Tuning a minibinder against a CRP-like cAMP-binding protein

The target is a CRP-like cAMP-binding protein from Novispirillum itersonii.

Target sequence: MRPYSDTPSTFERIGPRQYRVREGICLFREGQPGTGAFLIESGRVELTRKIRGSQTLLAVAGPGELIGEMALIDGEPRSATAITTVETILRAIPARDFCSQLQQLDPMTRMILRKMTRLVRRANDTLIFNPSTGQNDVNQ

Starting binder sequence: DDDFLDSLSEEDLAAIKDIIQMILAGLFAPEDNPKAQFFLALAKKANKKNWSWEAYLKKMIEYRRQ

Predicted complex (target, then binder):
């Protein structure tokens, strides 16, 4: 829940850490520090990054998926800008709670998550995989 | 280490994104995620058998592709 009374009803609190968010709302921006993650309960979020001057779609996230997790796993800034593309219901997970849950994983799984996160960040920077753009070209 | 990661295909990278999501879903929505429990159990097996992290990741990718 936002603390300002003059904030638009773009983040309507509908339960404990649960929010209804309108279409077209920026949840976080590339380069910002990671203060939490969101679990998508319904709706759709697009994740983009500016690569060589162009906004490039990295992923689409839907129900049951987390977004914003990479910054919390490896401590690096947000790797993407997240924007809702329909009315979306989110559950917010503060960084403290997220990191507490990570500590419950065995050390091997924690290390693997860090390595996988670094790999995804590197792939996003070089556009190694492009699920949306590649659909128009059968030779990719 | 980096050579292994550089050798991964686009399909492998897509599988990795799914695996991250499945593991994390198991932490934050555990009752709905029997696949997440499988990956967490696989981690215990990998530790007991002293697998490298590359071998563990390959197994996760192989399972996800089935």
């Amino acid at each position: 829940m936002r603390p300002y009374s003059d904030t638009p009803s773009t983040f309507e609190r509908i339960g404990p850490r649960q929010y209804r968010v309108r279409e077209g709302i920026c949840l976080f921006r590339e380069g910002q520090p990671g203060t939490g993650a969101f679990l998508i309960e319904s709706g759709r979020v697009e994740l983009t990054r500016k690569i060589r001057g162009s906004q490039t779609l990295l992923a689409v996230a839907g129900p049951g998926e987390l977004i914003g997790e990479m910054a919390l796993i490896d401590g690096e800034p947000r790797s993407a800008t997240a924007i809702t593309t329909v009315e979306t219901i989110l559950r917010a997970i503060p960084a403290r709670d997220f990191c507490s849950q990570l500590q419950q994983l065995d050390p091997m799984t924690r290390m693997i998550l860090r390595k996988m996160t670094r790999l995804v960040r590197r792939a996003n920077d070089t556009l190694i995989f492009n699920p949306s753009t590649g659909q128009n070209d059968v030779n990719q | 280490d980096d050579d292994f990661l550089d050798s991964l295909s686009e399909e492998d990278l897509a599988a990795i994104k799914d695996i991250i999501q499945m593991i994390l879903a198991g932490l934050f929505a555990p009752e709905d995620n029997p696949k997440a429990q499988f990956f967490l159990a696989l981690a215990k097996k990998a530790n007991k058998k002293n697998w490298s992290w590359e071998a563990y990741l390959k197994k996760m990718i192989e399972y996800r592709r089935q």

All structures and binding effects described here are computed, and none has been measured.

The first mutant makes the change E10A in the starting design, our initial running best. Glu10, in the binder's second helix, has no lasting contact with the target. The binder bearing E10A is predicted to engage the target about as tightly as the running best does. Alanine finds no partner either, which suggests that the glutamate contributes little. The change is not kept.

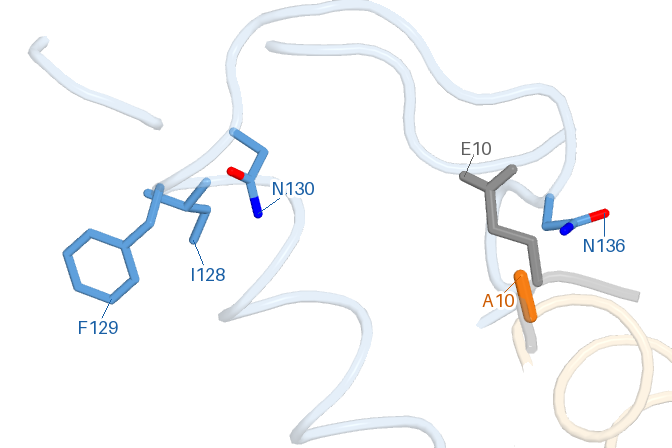
E10A, with the old binder side chain in gray, the new one in orange, and target Ile128, Phe129, Asn130 and Asn136 in blue. In every panel, a dashed line is a polar contact in that particular model; a bond that most other predictions lack is treated as absent in the text.

E10L/L27E changes Glu10 together with Leu27, which lies further along the same helix against target Gln101, Leu102 and Leu105. Basically, the pair pushes predicted binding downward, and it is dropped. Leu10 meets target Leu127 and Asn136, and binder Lys17 reaches target Val138 and Asn139. Glu27 keeps target Leu105 and forms a backbone hydrogen bond to Gln101, but loses Leu102. A charge beside leucines may be costly, although the two changes cannot be judged separately.

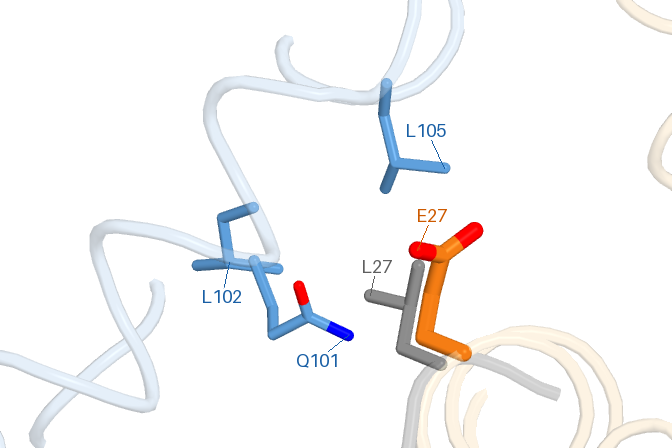
L27E with target Gln101, Leu102 and Leu105.

I16V shortens Ile16, a second-helix residue resting on target Met116. With I16V installed, the design is expected to prove an equivalent binder. Valine touches target Met116 and Leu119, while binder Met60 picks up target Ile112. The smaller branched side chain seems adequate for this nonpolar patch, but offers no advantage, so Ile16 stays.

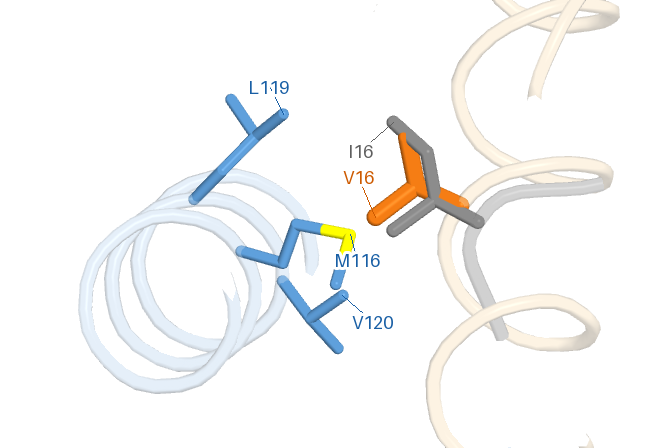
I16V with target Met116, Leu119 and Val120.

I16W/A43H enlarges that same neighbor of target Met116 and replaces Ala43, which grazes target Asp106 and Thr109 from the third helix. Versus the running best, this variant is modelled as an equally good binder. Trp16 covers target Met116 and Leu119, His43 hydrogen-bonds to target Asp106, and binder Ile20, Leu24 and Phe39 gain packing. The cost of fitting larger side chains may offset these gains. Neither change is kept.

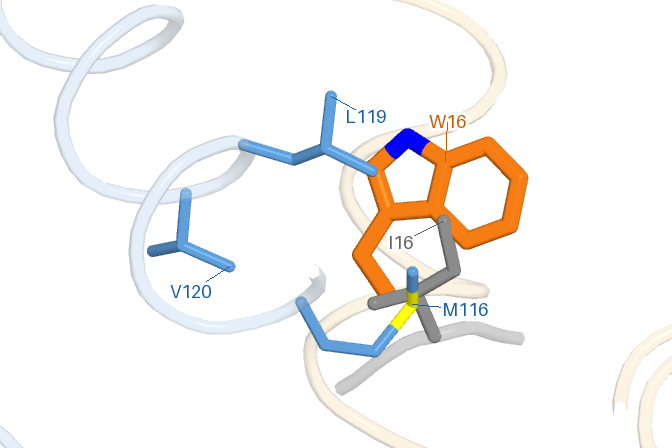
I16W with target Met116, Leu119 and Val120.

D6Q removes the charge from Asp6, a first-helix residue with no consistent target partner. The binder bearing D6Q holds the target about as tightly as the running best in the predictions. Gln6 only brushes target Arg122, probably too lightly to matter, and binder Met60 again meets target Ile112. Asp6 remains.

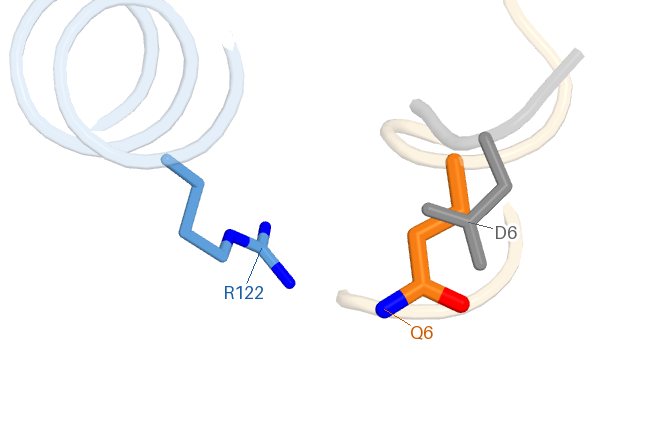
D6Q with target Arg122.

I20M alters Ile20, which sits in the second helix against target Leu113 and Met116. Basically, I20M moves computed binding nowhere. The flexible methionine lies on target Ile112 and Leu113. Elsewhere, binder Asp2 forms salt bridges with target Lys115 and Arg118, while binder Ile19, Ile23 and Leu57 lose nonpolar contacts. This looks like an even trade, and the running best stands.

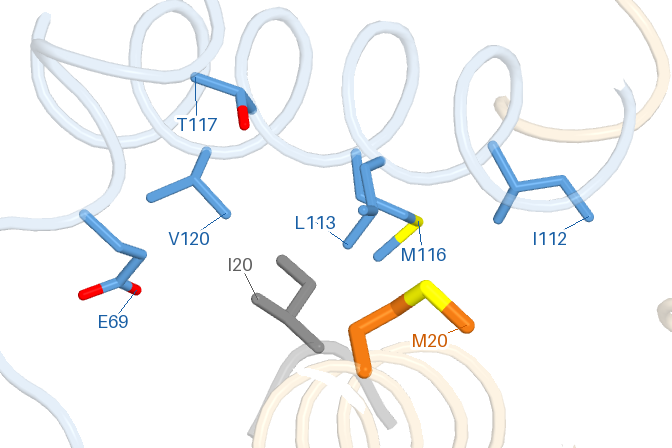
I20M with target residues including Ile112, Leu113 and Met116.

K17A/A43L trims Lys17, which leans on target Val120 from the second helix, and enlarges Ala43 near target Asp106 and Thr109. With both installed, the design is predicted to be an inferior binder. Leu43 settles against target Thr109 and Ile112, but Ala17 hardly reaches Val120, and binder Ile20 loses target Leu113. Losing lysine's long hydrocarbon stem could be responsible, as could crowding by the leucine. Both are discarded.

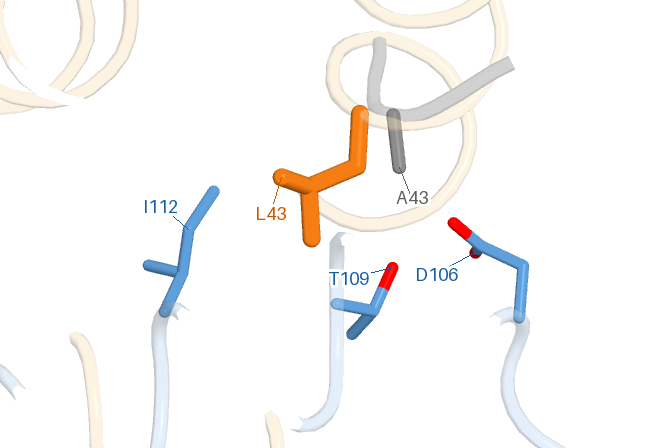
A43L with target Asp106, Thr109 and Ile112.

Y56V replaces Tyr56, in the fourth helix, whose contacts are target Met108 and Ile112. Versus the running best, the Y56V variant is predicted to be the stronger binder. Valine keeps the same partners. Binder Ala43 now meets target Met108 and binder Met60 meets target Ile112, though binder Ile20 lets go of target Leu113. A compact nonpolar side chain may let the surrounding helices sit more snugly. Y56V becomes the running best.

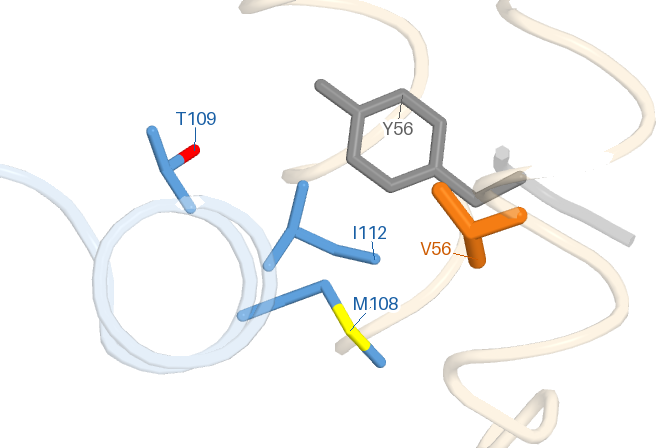
Y56V with target Met108, Thr109 and Ile112.

On that background, W53L changes another fourth-helix aromatic, Trp53, which lies against target Ile112 and Lys115. The binder bearing W53L is expected to engage the target about as tightly as the running best does. Leucine retains those partners and adds target Met111, while binder Leu57 gains target Ile112. The site appears to accept nonpolar bulk without needing a ring. Trp53 stays.

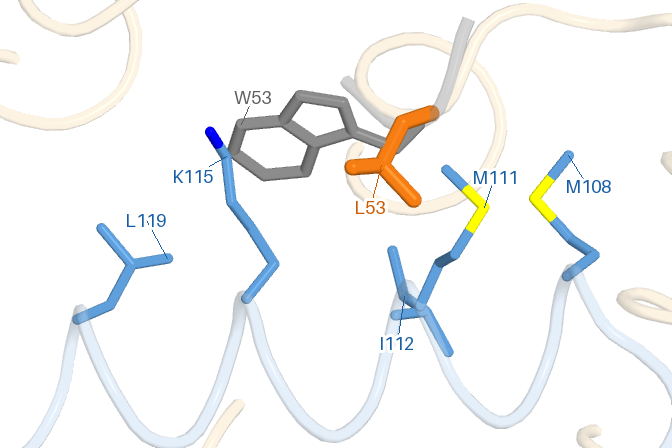
W53L with target residues including Met111, Ile112 and Lys115.

D18V/M60Y combines changes at Asp18, a second-helix residue without a stable target contact, and Met60, which touches target Ile112 from the fourth helix. This pair pushes predicted binding sharply downward and is rejected. Val18 reaches target Gln140, and Tyr60 remains on Ile112. Target Arg122 loses its salt bridge with binder Asp2 and its packing with binder Leu5, pairing with binder Asp6 instead. The rigid tyrosine may fit poorly where methionine could bend, but neither change is isolated, and the contacts do not explain so large a drop.

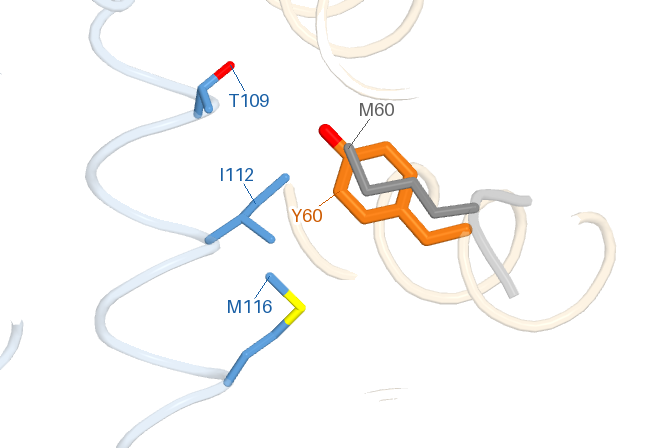
M60Y with target Thr109, Ile112 and Met116.

D1E/L5M alters the binder's N-terminal end. Asp1 skims target Arg118 and Arg122, and Leu5, in the first helix, rests on target Leu119 and Arg122. With D1E/L5M installed, the design is computed to be an equivalent binder. Glu1 only grazes Arg122, while Met5 keeps leucine's partners and adds target Ala123. Extra reach alone apparently achieves little, and neither change is carried forward.

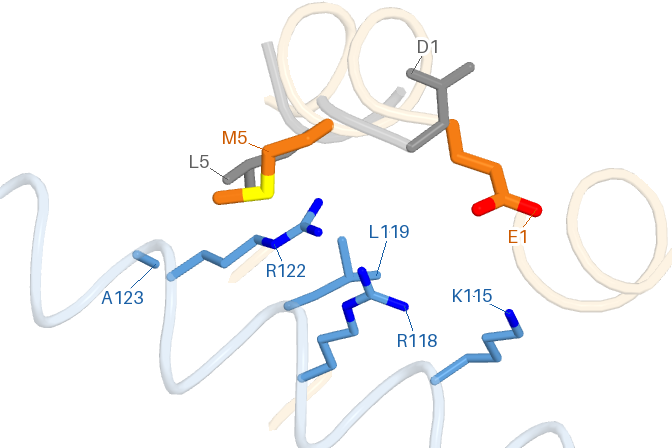
D1E/L5M with target residues including Arg118, Leu119, Arg122 and Ala123.

I16L swaps binder Ile16, still on target Met116, for its isomer. Versus the running best, the I16L variant is predicted to be the weaker binder. Leu16 keeps Met116, but binder Leu8 loses target Leu119 as binder Leu57 gains target Ile112. Size is an unlikely explanation, since valine and, in a pair, tryptophan are tolerated in the starting design. Leucine's particular shape may disturb its neighbors. Ile16 is retained.

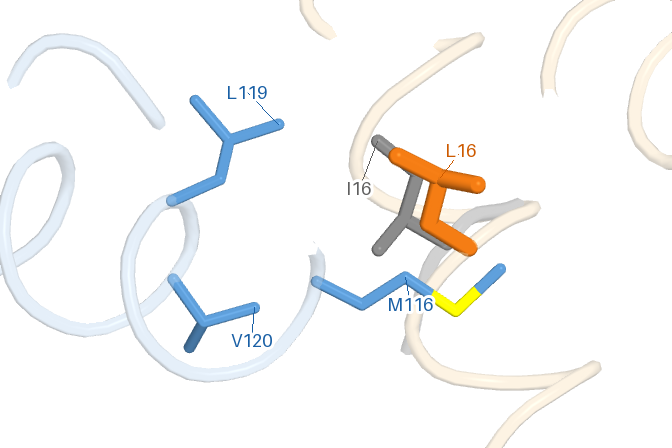
I16L with target Met116, Leu119 and Val120.

D1E now comes alone, lengthening the binder's terminal aspartate on the fringe of target Arg118 and Arg122. The binder bearing D1E is modelled as engaging the target about as tightly as the running best does. Glu1 holds no persistent contact, as might be expected of a mobile chain end. The change is set aside.

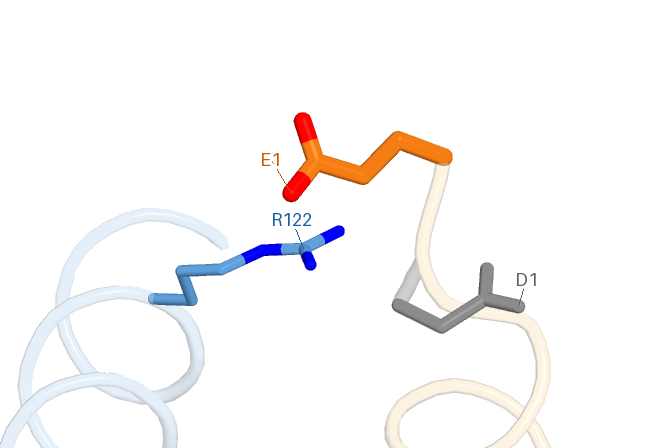
D1E with target Arg122, the old binder overlaid on the new pose.

L5F puts an aromatic ring where binder Leu5 meets target Leu119 and Arg122. Basically, L5F pushes predicted binding upward. Phe5 keeps these partners and adds target Ala123. Methionine reaches the same residues without benefit in D1E/L5M, so the gain plausibly comes from the ring's broad, rigid face. The running best is now L5F/Y56V.

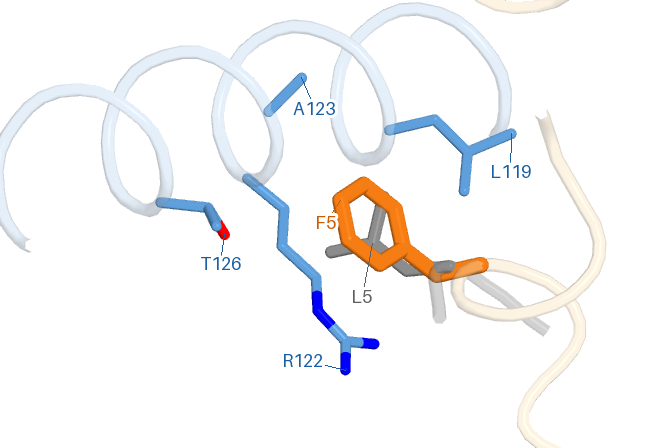
L5F with target Leu119, Arg122, Ala123 and Thr126.

I20T makes binder Ile20, currently resting on target Met116, smaller and more polar. With I20T installed, the design is expected to prove an equivalent binder. Thr20 makes only glancing contact with target Leu113 and Met116. Binder Leu24 gains target Ile73, while binder Gln21 loses a hydrogen bond to target Glu69 and binder Ala43 leaves target Met108. Isoleucine seems to draw little from this site, but the running best is unchanged.

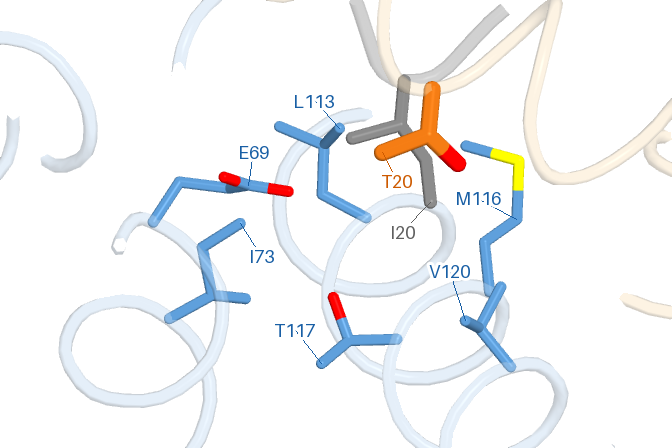
I20T with target residues including Glu69, Ile73, Leu113 and Met116.

I20Y/L27I changes two second-helix residues, Ile20 on target Met116 and Leu27 on target Leu105. Versus the running best, this variant is predicted to be the stronger binder. Tyr20 lies against target Glu69, Ile73, Leu113 and Met116 and hydrogen-bonds to Glu69 and Thr117, while Ile27 stays on Leu105. Binder Asp1 gains a salt bridge to target Lys115, and binder Phe5 trades target Ala123 for Arg118. Binder Phe4 leaves target Leu119, and binder Gln21 gives up its hydrogen bond to Glu69. Tyrosine seems well matched to a nonpolar pocket with polar groups in reach of its hydroxyl, although its share cannot be separated from that of L27I. Both changes join the running best.

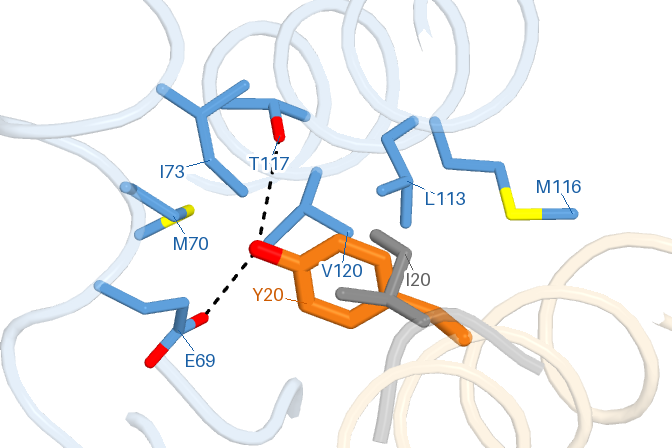
I20Y with target residues including Glu69, Ile73, Leu113, Met116 and Thr117.

K44R replaces Lys44, a third-helix residue in faint contact with target Asp106. The binder bearing K44R is predicted to engage the target about as tightly as the running best does. Arginine also just brushes Asp106, so exchanging one positive group for another probably alters little. Lys44 stays.

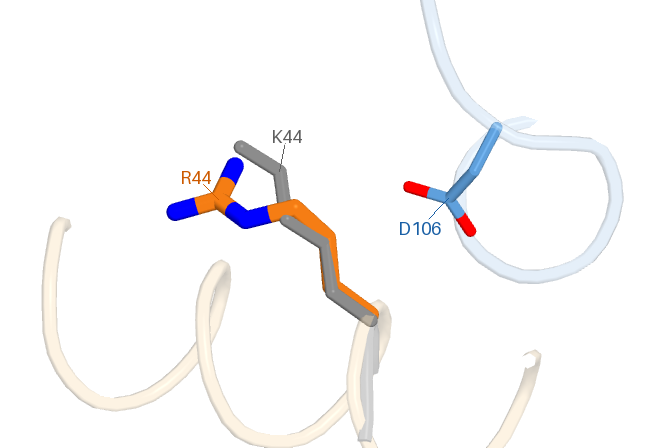
K44R with target Asp106.

E10L/I27T changes binder Glu10, still without a regular partner, and binder Ile27, which sits on target Leu105. Basically, the pair pushes computed binding downward and is not kept. Leu10 finds no stable contact here. Thr27 remains on Leu105 and makes a backbone hydrogen bond to target Gln101. As with L27E, a polar side chain may suit this patch poorly, but both mutants also carry E10L, which could itself be harmful.

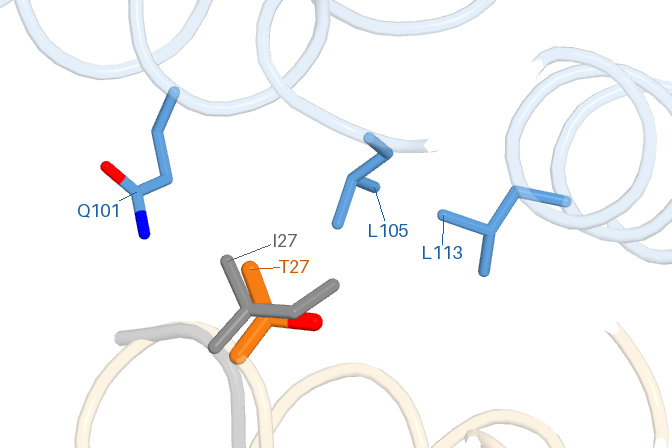
I27T with target Gln101, Leu105 and Leu113.

The best design overall is L5F/I20Y/L27I/Y56V. It is predicted to bind far better than the starting design, and its interface is modelled with confidence.

Final binder sequence: DDDFFDSLSEEDLAAIKDIYQMILAGIFAPEDNPKAQFFLALAKKANKKNWSWEAVLKKMIEYRRQ

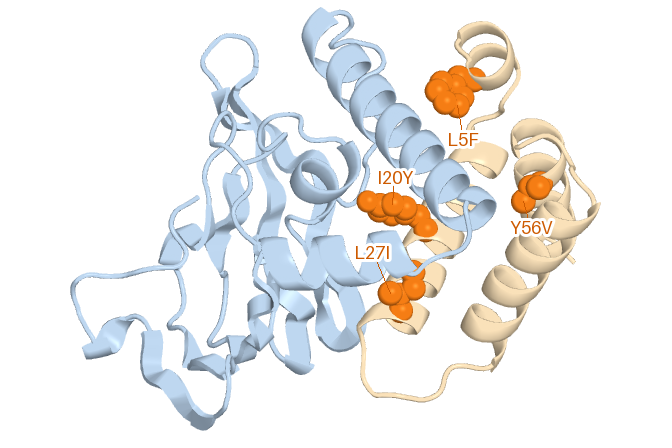
The whole final complex, with the target in pale blue, the binder in pale orange and the side chains that differ from the start as orange spheres.

The predictions favor a binder that covers the target's nonpolar helical surface from Met108 to Ala123 with well-fitted side chains. On the binder, that means an aromatic ring at position 5 against target Leu119 and its neighboring arginines, and a compact nonpolar residue at 56 against target Met108 and Ile112. Isoleucine or valine serves at 16, and tryptophan or leucine at 53, with binder Leu13, Ile19, Leu57 and Met60 completing the surface. Acidic residues at binder positions 1, 2 and 6 pair with target Lys115, Arg118 and Arg122, although the changes tried at 1 and 6 make little difference.

Along the binder's second helix, the favored combination is tyrosine at 20, packing while it hydrogen-bonds to target Glu69 and Thr117, and isoleucine at 27 on target Leu105. Binder Gln21, Ile23, Leu24 and Phe28 support that side of the interface.

The predictions argue against leucine at 16. With less certainty about which change is responsible, they also disfavor a polar residue at 27 combined with leucine at 10, the pair K17A/A43L, and above all D18V/M60Y. Added contacts often leave predicted binding unchanged, so the shape and chemistry of each side chain appear to matter more than how many residues it reaches.